Student: How does a nanobody grip a site where charged side chains, which are costly to bury, sit among small hydrophobic ones? The target is CcmA, the cytochrome c biogenesis ATP-binding export protein of Alkalilimnicola ehrlichii.

Target sequence: MGDTALHLVAAPALEATGLQVARGGRPLFRGLGFRLARGGLLCVRGANGSGKTTLLRTLAGLSRPHRGRILRAGRCIRQAANDHRGTLQYRGHRDGLRGALTVLENLQWQAALYHHRPDREAVRTALAGMGMARHLDTLASQLSQGQRRRVVLASLALFPRCRLWLLDEPQAALDVEGAERFHALLARHCQEGGAVVACSHQHLRIGGIPCDELWLSDPAPAGARSAGDRVTGTEA

Starting nanobody: EVQLVESGGGLVQAGESLRLSCAASGSISRAYALGWYRQPPGKQREGVAAIFNGDSTVYAESVKGRFAISKANAKNTVYLQMNSLRPEDTAVYYCKVIDPYGDYWGQGTQVTVSS

Backbone model:
């Protein structure tokens, strides 16, 4: 038993215990728990409407669970909210790119909100990871859906202090090359000790990286008070 | 540096099958992704299939259901089984490896599908 194993057990990157979340007064899940190791990947599976996006937003600290708690590296995210928000990257369903701005301008604007000022070369390097370096000066309105997705994913590399990624359907609209580059981006992040929670229709697995699945139940039909309890397993 | 050598290309008739192989000079067990690309005559290179370190795969829509990518880590080889070939599959096919040190490309093998 090595120091690495003891370190990972003592301080998981993210841990949830007994989470209960509702949307519009309707419960989505309860009793949800998991442990996400540093360098690990959690793939959240379930039908549309099962609570995947709501779970990601809750883990990001953008909404509060009805019950339960979330620990970031052993500390409750509500007690260390600024540190939690300042060291994660959330990429939701919408790309957040302003069509009237170039790719460069979009990424510099987004980085400024995190008090970060990447120069042109830093942005180019990040874009190169997703094969988008030649589009630095392209207006975001001129990009295809797949190209916009690549820009959003490339932006993750601009924030080396953000070791937790929360990604909603990150592979949507990617072609073979885009998927290939995204997998390399994930593998590098995890190998450097980063952690990822991703909602995906496809199982997302990276060899040599701890990978778990978390299955959410479908929401109850309209008119039902609650779906039956679905308890996800703890980390194996 | 990893060097990649493709083989198995050739001239075939529509409906026939070919199996491409790509032999790597070094271990592919640490690769993030292994892929096949093709460049049709007069067109840009396009992605065909990729297999990732966790063995999941992705395919271009034009080849889904007809092509299958696989790998043999012990042989440092990646394969592309191409079934039900069509004239539009005519291209130079390239192997690609992405690992922690960079992207590596083979020199290509010609596949020609006559009607």
């Amino acid at each position: 038993m090595g120091d690495t194993a003891l370190h990972l057990v003592a301080a998981p990157a993210l841990e949830a215990t007994g989470l209960q979340v509702a949307r519009g007064g309707r419960p989505l899940f309860r009793g949800l728990g998991f442990r996400l190791a540093r360098g690990g990947l959690l793939c959240v599976r379930g039908a549309n409407g099962s609570g995947k996006t709501t779970l990601l937003r809750t883990l990001a600290g953008l909404s509060r669970p009805h019950r339960g708690r979330i620990l970031r590296a052993g500390r409750c995210i509500r007690q260390a909210a600024n540190d939690h928000r300042g060291t994660l990257q959330y990429r939701g369903h919408r790309d957040g790119l302003r069509g009237a701005l170039t790719v460069l301008e979009n990424l510099q604007w987004q980085a400024a909100l995190y008090h970060h000022r990447p120069d042109r070369e830093a942005v180019r390097t990040a874009l190169a990871g997703m094969g988008m370096a030649r589009h630095l000066d392209t207006l975001a309105s001129q990009l295809s859906q797949g190209q916009r997705r690549r820009v959003v994913l490339a932006s993750l590399a601009l924030f080396p202090r953000c070791r937790l990624w929360l990604l909603d359907e990150p592979q949507a609209a990617l072609d073979v090359e885009g998927a290939e580059r995204f997998h390399a981006l994930l593998a590098r992040h995890c190998q450097e000790g980063g952690a990822v929670v991703a909602c995906s229709h496809q199982h997302l697995r990276i060899g040599g990286i701890p990978c778990d699945e978390l299955w959410l139940s479908d929401p109850a039909p309209a008119g039902a008070r609650s779906a039956g309890d679905r308890v996800t397993g703890t980390e194996a | 540096e990893v060097q990649l050598v493709e083989s198995g290309g050739g001239l075939v008739q529509a409906g026939e099958s070919l199996r491409l192989s790509c032999a790597a000079s070094g271990s592919i067990s640490r690769a993030y992704a292994l892929g096949w690309y093709r460049q049709p005559p007069g067109k840009q290179r396009e992605g065909v299939a990729a297999i990732f370190n966790g063995d999941s795969t992705v395919y271009a829509e034009s080849v889904k259901g007809r092509f299958a990518i696989s790998k043999a880590n012990a042989k440092n080889t990646v394969y592309l089984q191409m079934n039900s070939l069509r004239p539009e599959d005519t291209a130079v096919y390239y192997c690609k490896v992405i690992d922690p040190y960079g992207d590596y490309w083979g020199q290509g093998t010609q596949v020609t599908v006559s009607s």

Tutor: It has to combine close packing with polar partners. None of these binders has been made or tested, so all structures and binding effects are predictions. Numbering is sequential along each chain, with no antibody scheme.

At the start, target Glu180 forms a salt bridge with binder Lys96 and a hydrogen bond with framework Tyr37, while the binder's Ala33, Phe52 and Ile98 pack around it.

Student: The first trial is Y32E+G54Y+Y59N. In CDR1, Tyr32 lies against target Ala184 and Ala187 and hydrogen-bonds to Gln191. In CDR2, Gly54 grazes the target's Arg205–Gly207 loop, and Tyr59 brushes its Val176. How does binding change?

Tutor: It is predicted to erode sharply, with no reliable docked structure. Glutamate may be a poor substitute for a ring resting on alanines, but the three effects can't be separated. The starting design remains the template, the best so far, on which each trial builds.

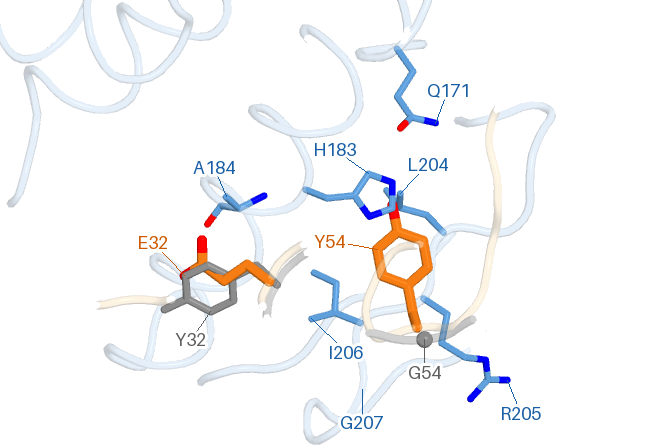
Y32E and G54Y are overlaid on the template's pose near target His183, Ala184 and Arg205, with old side chains gray, new ones orange and target residues blue. Only one of the repeated predictions is pictured each time, with dashes for its possible hydrogen bonds; the text goes by what most predictions agree on, which may be fewer bonds.

Student: In F52L+G54Y+I98D, Gly54 changes along with Phe52, which contacts target Ala179, Glu180 and His183, and CDR3's Ile98, which leans on Glu180. What is the consequence?

Tutor: A steep predicted decline. No dependable arrangement emerges. Aspartate beside Glu180 could bring charge repulsion, though it isn't tried alone.

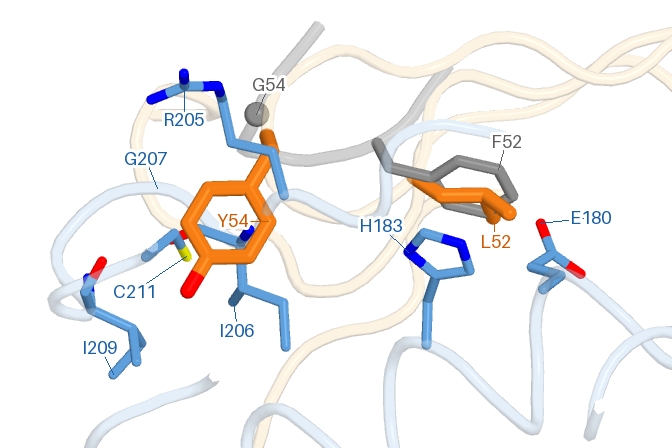
G54Y and F52L are overlaid on the template's pose near target Glu180, His183 and Arg205.

Student: F52S+I98Y replaces the same two neighbors of Glu180. Should I be hopeful or worried?

Tutor: Worried: binding is predicted to worsen greatly, and the binder's placement becomes uncertain. Serine may leave a gap against the target helix, or tyrosine may crowd it.

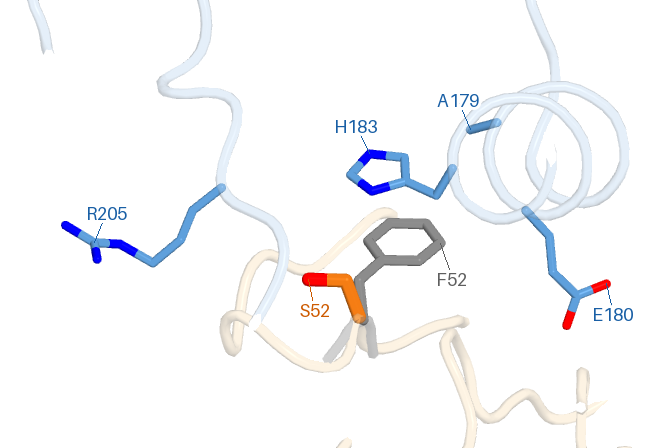
F52S is overlaid on the template's pose beside target Ala179, Glu180 and His183.

Student: Assess A33V+A50E. Binder Ala33 sits against target Glu180, and Ala50 just reaches Val176 and Glu180.

Tutor: Modelled binding suffers badly, and no convincing complex forms. Another carboxylate near Glu180 is a plausible cause, as is valine's extra bulk.

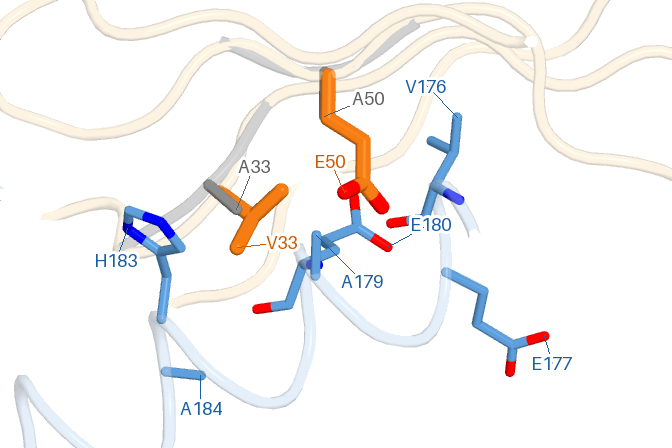
A50E and A33V are overlaid on the template's pose near target Val176, Glu177 and Glu180.

Student: Binder Arg30, in CDR1, has no lasting contact with the target. Does R30S affect binding?

Tutor: It seems to: predicted binding improves. Ser30 has no lasting contact either, so the contacts don't explain the gain. R30S enters the template.

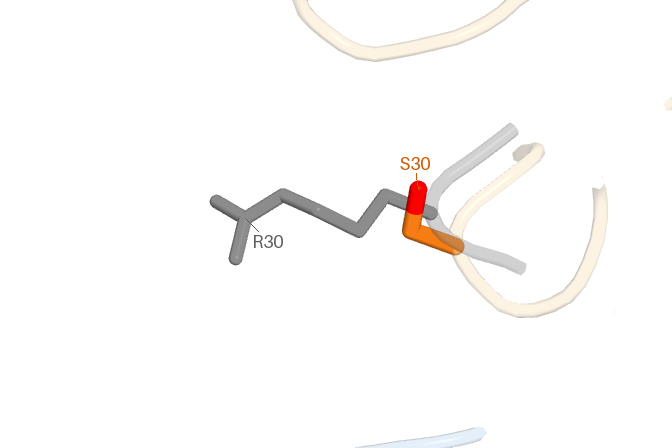
R30S is shown with no target residue near enough to draw.

Student: F52L+D99T replaces the ring against target Ala179, Glu180 and His183, plus a CDR3 aspartate with no regular partner. What happens to binding?

Tutor: It gets a predicted boost, and both replacements join the template. Leu52 keeps the same partners, while Thr99 grazes target Arg188. Binder Asn53 shifts its packing from Gly207 to Ile206, and binder Val58 loses Ala179. Leucine apparently suffices at 52, and shedding a negative charge may help near this helix's glutamates, but neither can take sole credit.

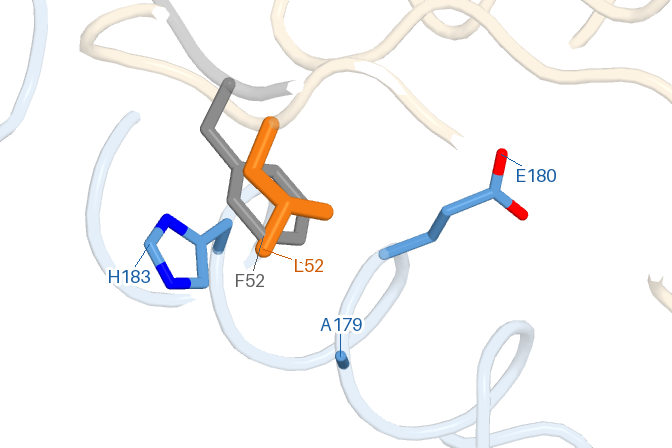
F52L is shown against target Ala179, Glu180 and His183.

Student: Besides touching Ile206, binder Asn53 hydrogen-bonds to the backbone of target Gly207 and, through its own backbone, to His183. Your short verdict on N53P?

Tutor: A large computed decline, with no trustworthy pose. Proline has no backbone NH or polar side chain and restricts the loop's shape, so it probably disrupts that arrangement.

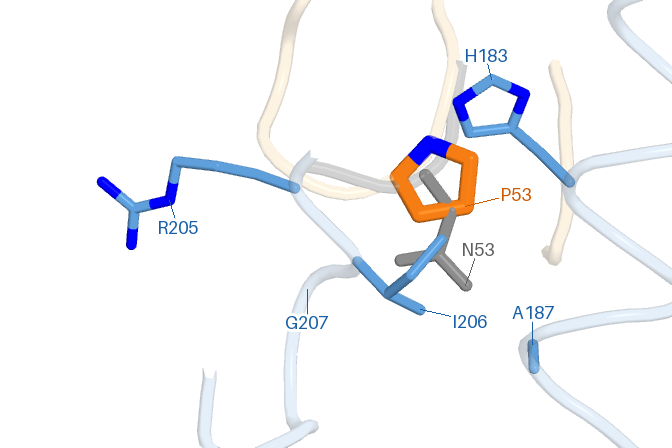
N53P is shown near target His183, Ile206 and Gly207.

Student: G54Y+Y101Q changes the glycine skimming the target loop and a CDR3 tyrosine with no stable contact. How should I feel about that?

Tutor: Concerned, as binding is expected to be much weaker. Tyr54 packs against target Arg205 and hydrogen-bonds to it, but binder Asn53 loses its bond to Gly207, and Tyr32 loses contact with Arg188. The new ring may gain its contacts by displacing existing ones.

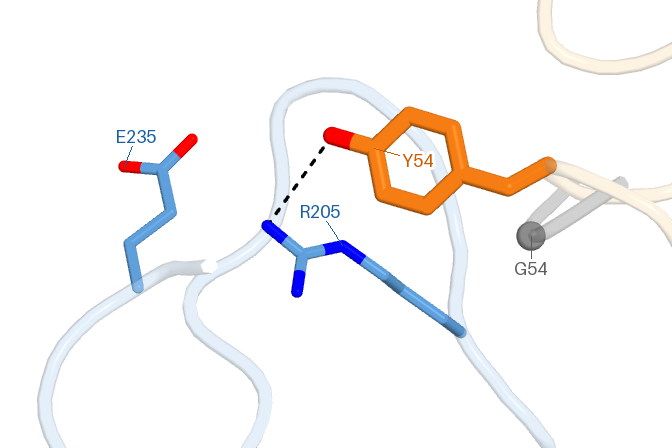
G54Y is shown near target Arg205 and Glu235, with the template overlaid on the new pose.

Student: Assess Y32W+G54N+T99Q. Binder Tyr32 now touches target Ala184, Ala187, Arg188 and Gln191, hydrogen-bonding to the last, while Gly54 and Thr99 make only glancing contacts.

Tutor: Predicted binding suffers heavily, leaving no clear docking. Tryptophan lacks tyrosine's hydroxyl, and position 54 may need glycine's small size or flexibility. Gln99 could also contribute.

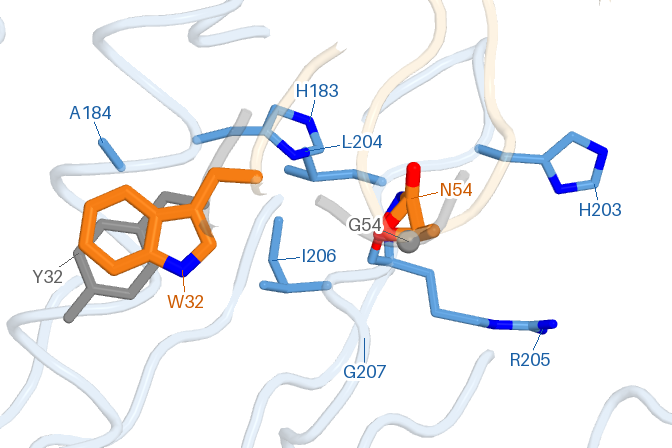
Y32W and G54N are shown near target His183, Ala184 and Arg205.

Student: N53Y+S56N replaces the asparagine linking target His183 and Gly207, and a CDR2 serine without a steady partner. Is binding affected?

Tutor: It seems so: modelled binding weakens greatly. With no credible pose, the contacts can't show which replacement is responsible.

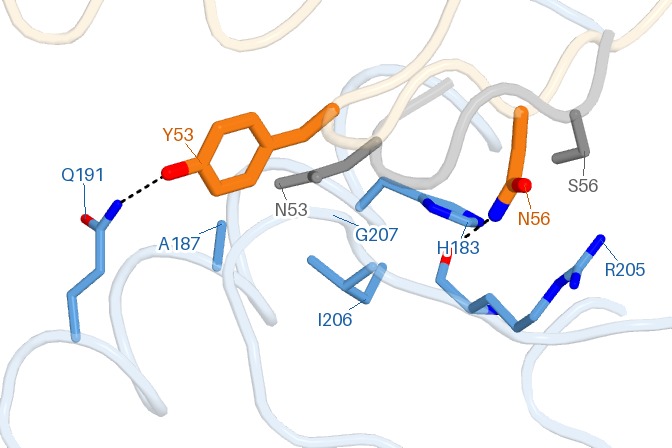
N53Y and S56N are shown near target His183, Arg205 and Gly207.

Student: Binder Ile98 rests against target Glu180. How does I98L change things?

Tutor: It boosts predicted binding and joins the template. Leu98 still meets Glu180, binder Val58 regains Ala179, and Tyr32 loses its packing against Gln191. Moving the side chain's branch outward may improve the fit without adding bulk.

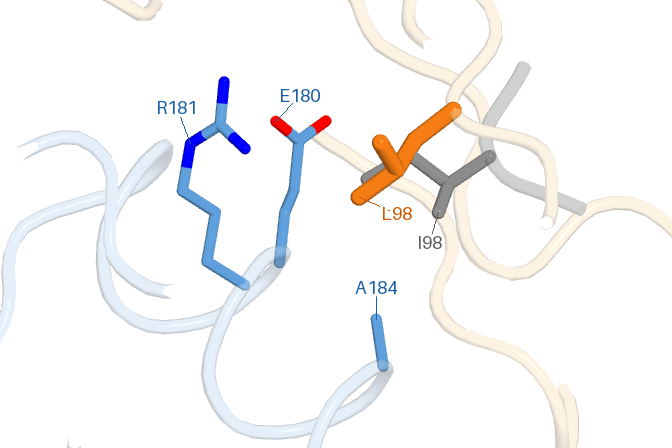
I98L is shown beside target Glu180, Arg181 and Ala184.

Student: G54Y+K96R+L98I changes the glycine beside the target loop and restores isoleucine against Glu180. It also replaces Lys96, which pairs with Glu180 but lies near the target's like-charged Arg181. The consequence?

Tutor: A severe predicted decline, without a reliable pose. Arginine keeps the charge but may fit the salt bridge poorly. However, the trial also undoes a gain and includes Tyr54, so arginine's own effect is unknown.

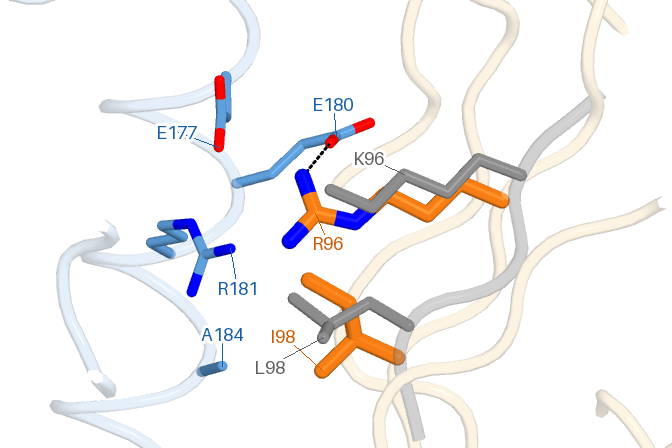
K96R and L98I are shown near target Glu177, Glu180 and Arg181.

Student: Binder Asn53 now rests on target Gly207, Val58 contacts Val176 and Ala179, and Tyr59 brushes Val176. Should I welcome N53D+V58W+Y59R or worry?

Tutor: Worry: binding is predicted to be far worse. Yet Asp53 touches Gly207 and hydrogen-bonds to its backbone, Trp58 reaches target Gln171, Leu174, Ala179 and Gln202, and Arg59 still brushes Val176. Lost packing between position 58 and Val176, or partial burial of aspartate, might outweigh the additions.

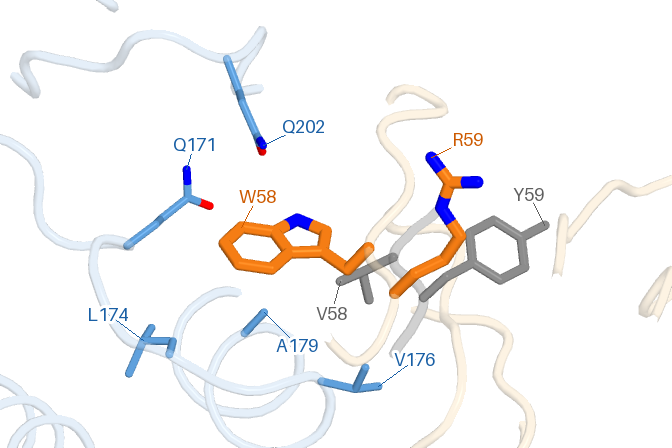
V58W and Y59R are shown near target Leu174, Val176, Ala179 and Gln202.

Student: Assess L52F+N53Y+Y59L. Binder Leu52 meets target Ala179, Glu180 and His183, with Asn53 on Gly207 and Tyr59 just reaching Val176.

Tutor: Predicted binding improves, making this the template. Phe52 keeps leucine's partners, Tyr53 spreads across target Arg205, Ile206 and Gly207, and Leu59 grazes Val176. The binder's Tyr32 gains Ile206, Tyr37 gains Val176, and Ser56 gains Gln202. Its Ala50 loses contact with Glu180, and Lys96 is no longer close to Arg181.

Broader packing and less repulsion may explain the gain. N53Y also appears in the much poorer variant with S56N, so its value may depend on its neighbors.

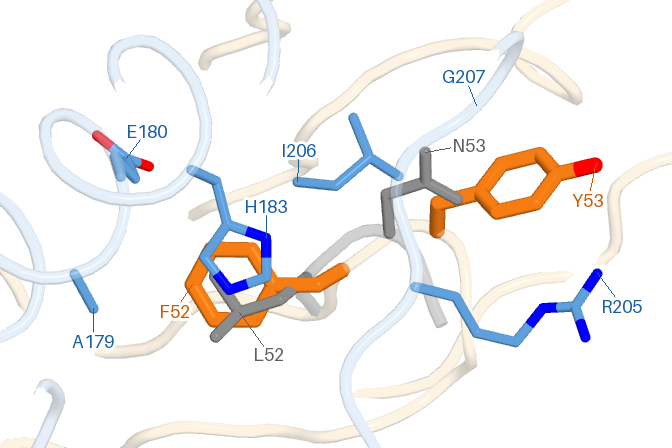
N53Y and L52F are shown near target Glu180, His183 and Arg205–Gly207, with the previous template overlaid on the new pose.

Student: Which design is best overall?

Tutor: This one, carrying R30S+N53Y+Y59L+I98L+D99T, with Phe52 restored. It is predicted to bind far better than the start, through a confidently modelled interface.

Final sequence: EVQLVESGGGLVQAGESLRLSCAASGSISSAYALGWYRQPPGKQREGVAAIFYGDSTVLAESVKGRFAISKANAKNTVYLQMNSLRPEDTAVYYCKVLTPYGDYWGQGTQVTVSS

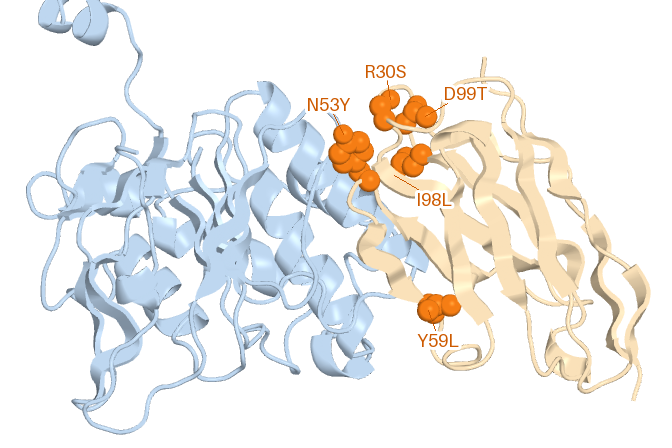
The final complex shows the target in pale blue and the binder in pale orange, with side chains that differ from the start as orange spheres.

Student: So what does this target want from a binder?

Tutor: The predictions favor surrounding target Glu180 with a positive charge from Lys96, a hydrogen bond from Tyr37, and hydrophobic packing from phenylalanine or leucine at 52 and leucine at 98.

Around that center, binder Tyr32 offers a ring to Ala184, Ala187 and Ile206 and a hydrogen bond to Gln191. Tyr53, in the company of Phe52 and Leu59, covers the Arg205–Gly207 loop. The binder's compact Val58 meets Val176, while Ser56 and the backbone of Thr57 engage target Gln202.

The predictions disfavor proline at 53. Less certainly, because these changes come only in combinations, they argue against acids at 32, 50 or 98, serine at 52, tryptophan at 58, and tyrosine or asparagine in place of Gly54. They favor extending the contact surface while keeping the fit around Glu180 intact.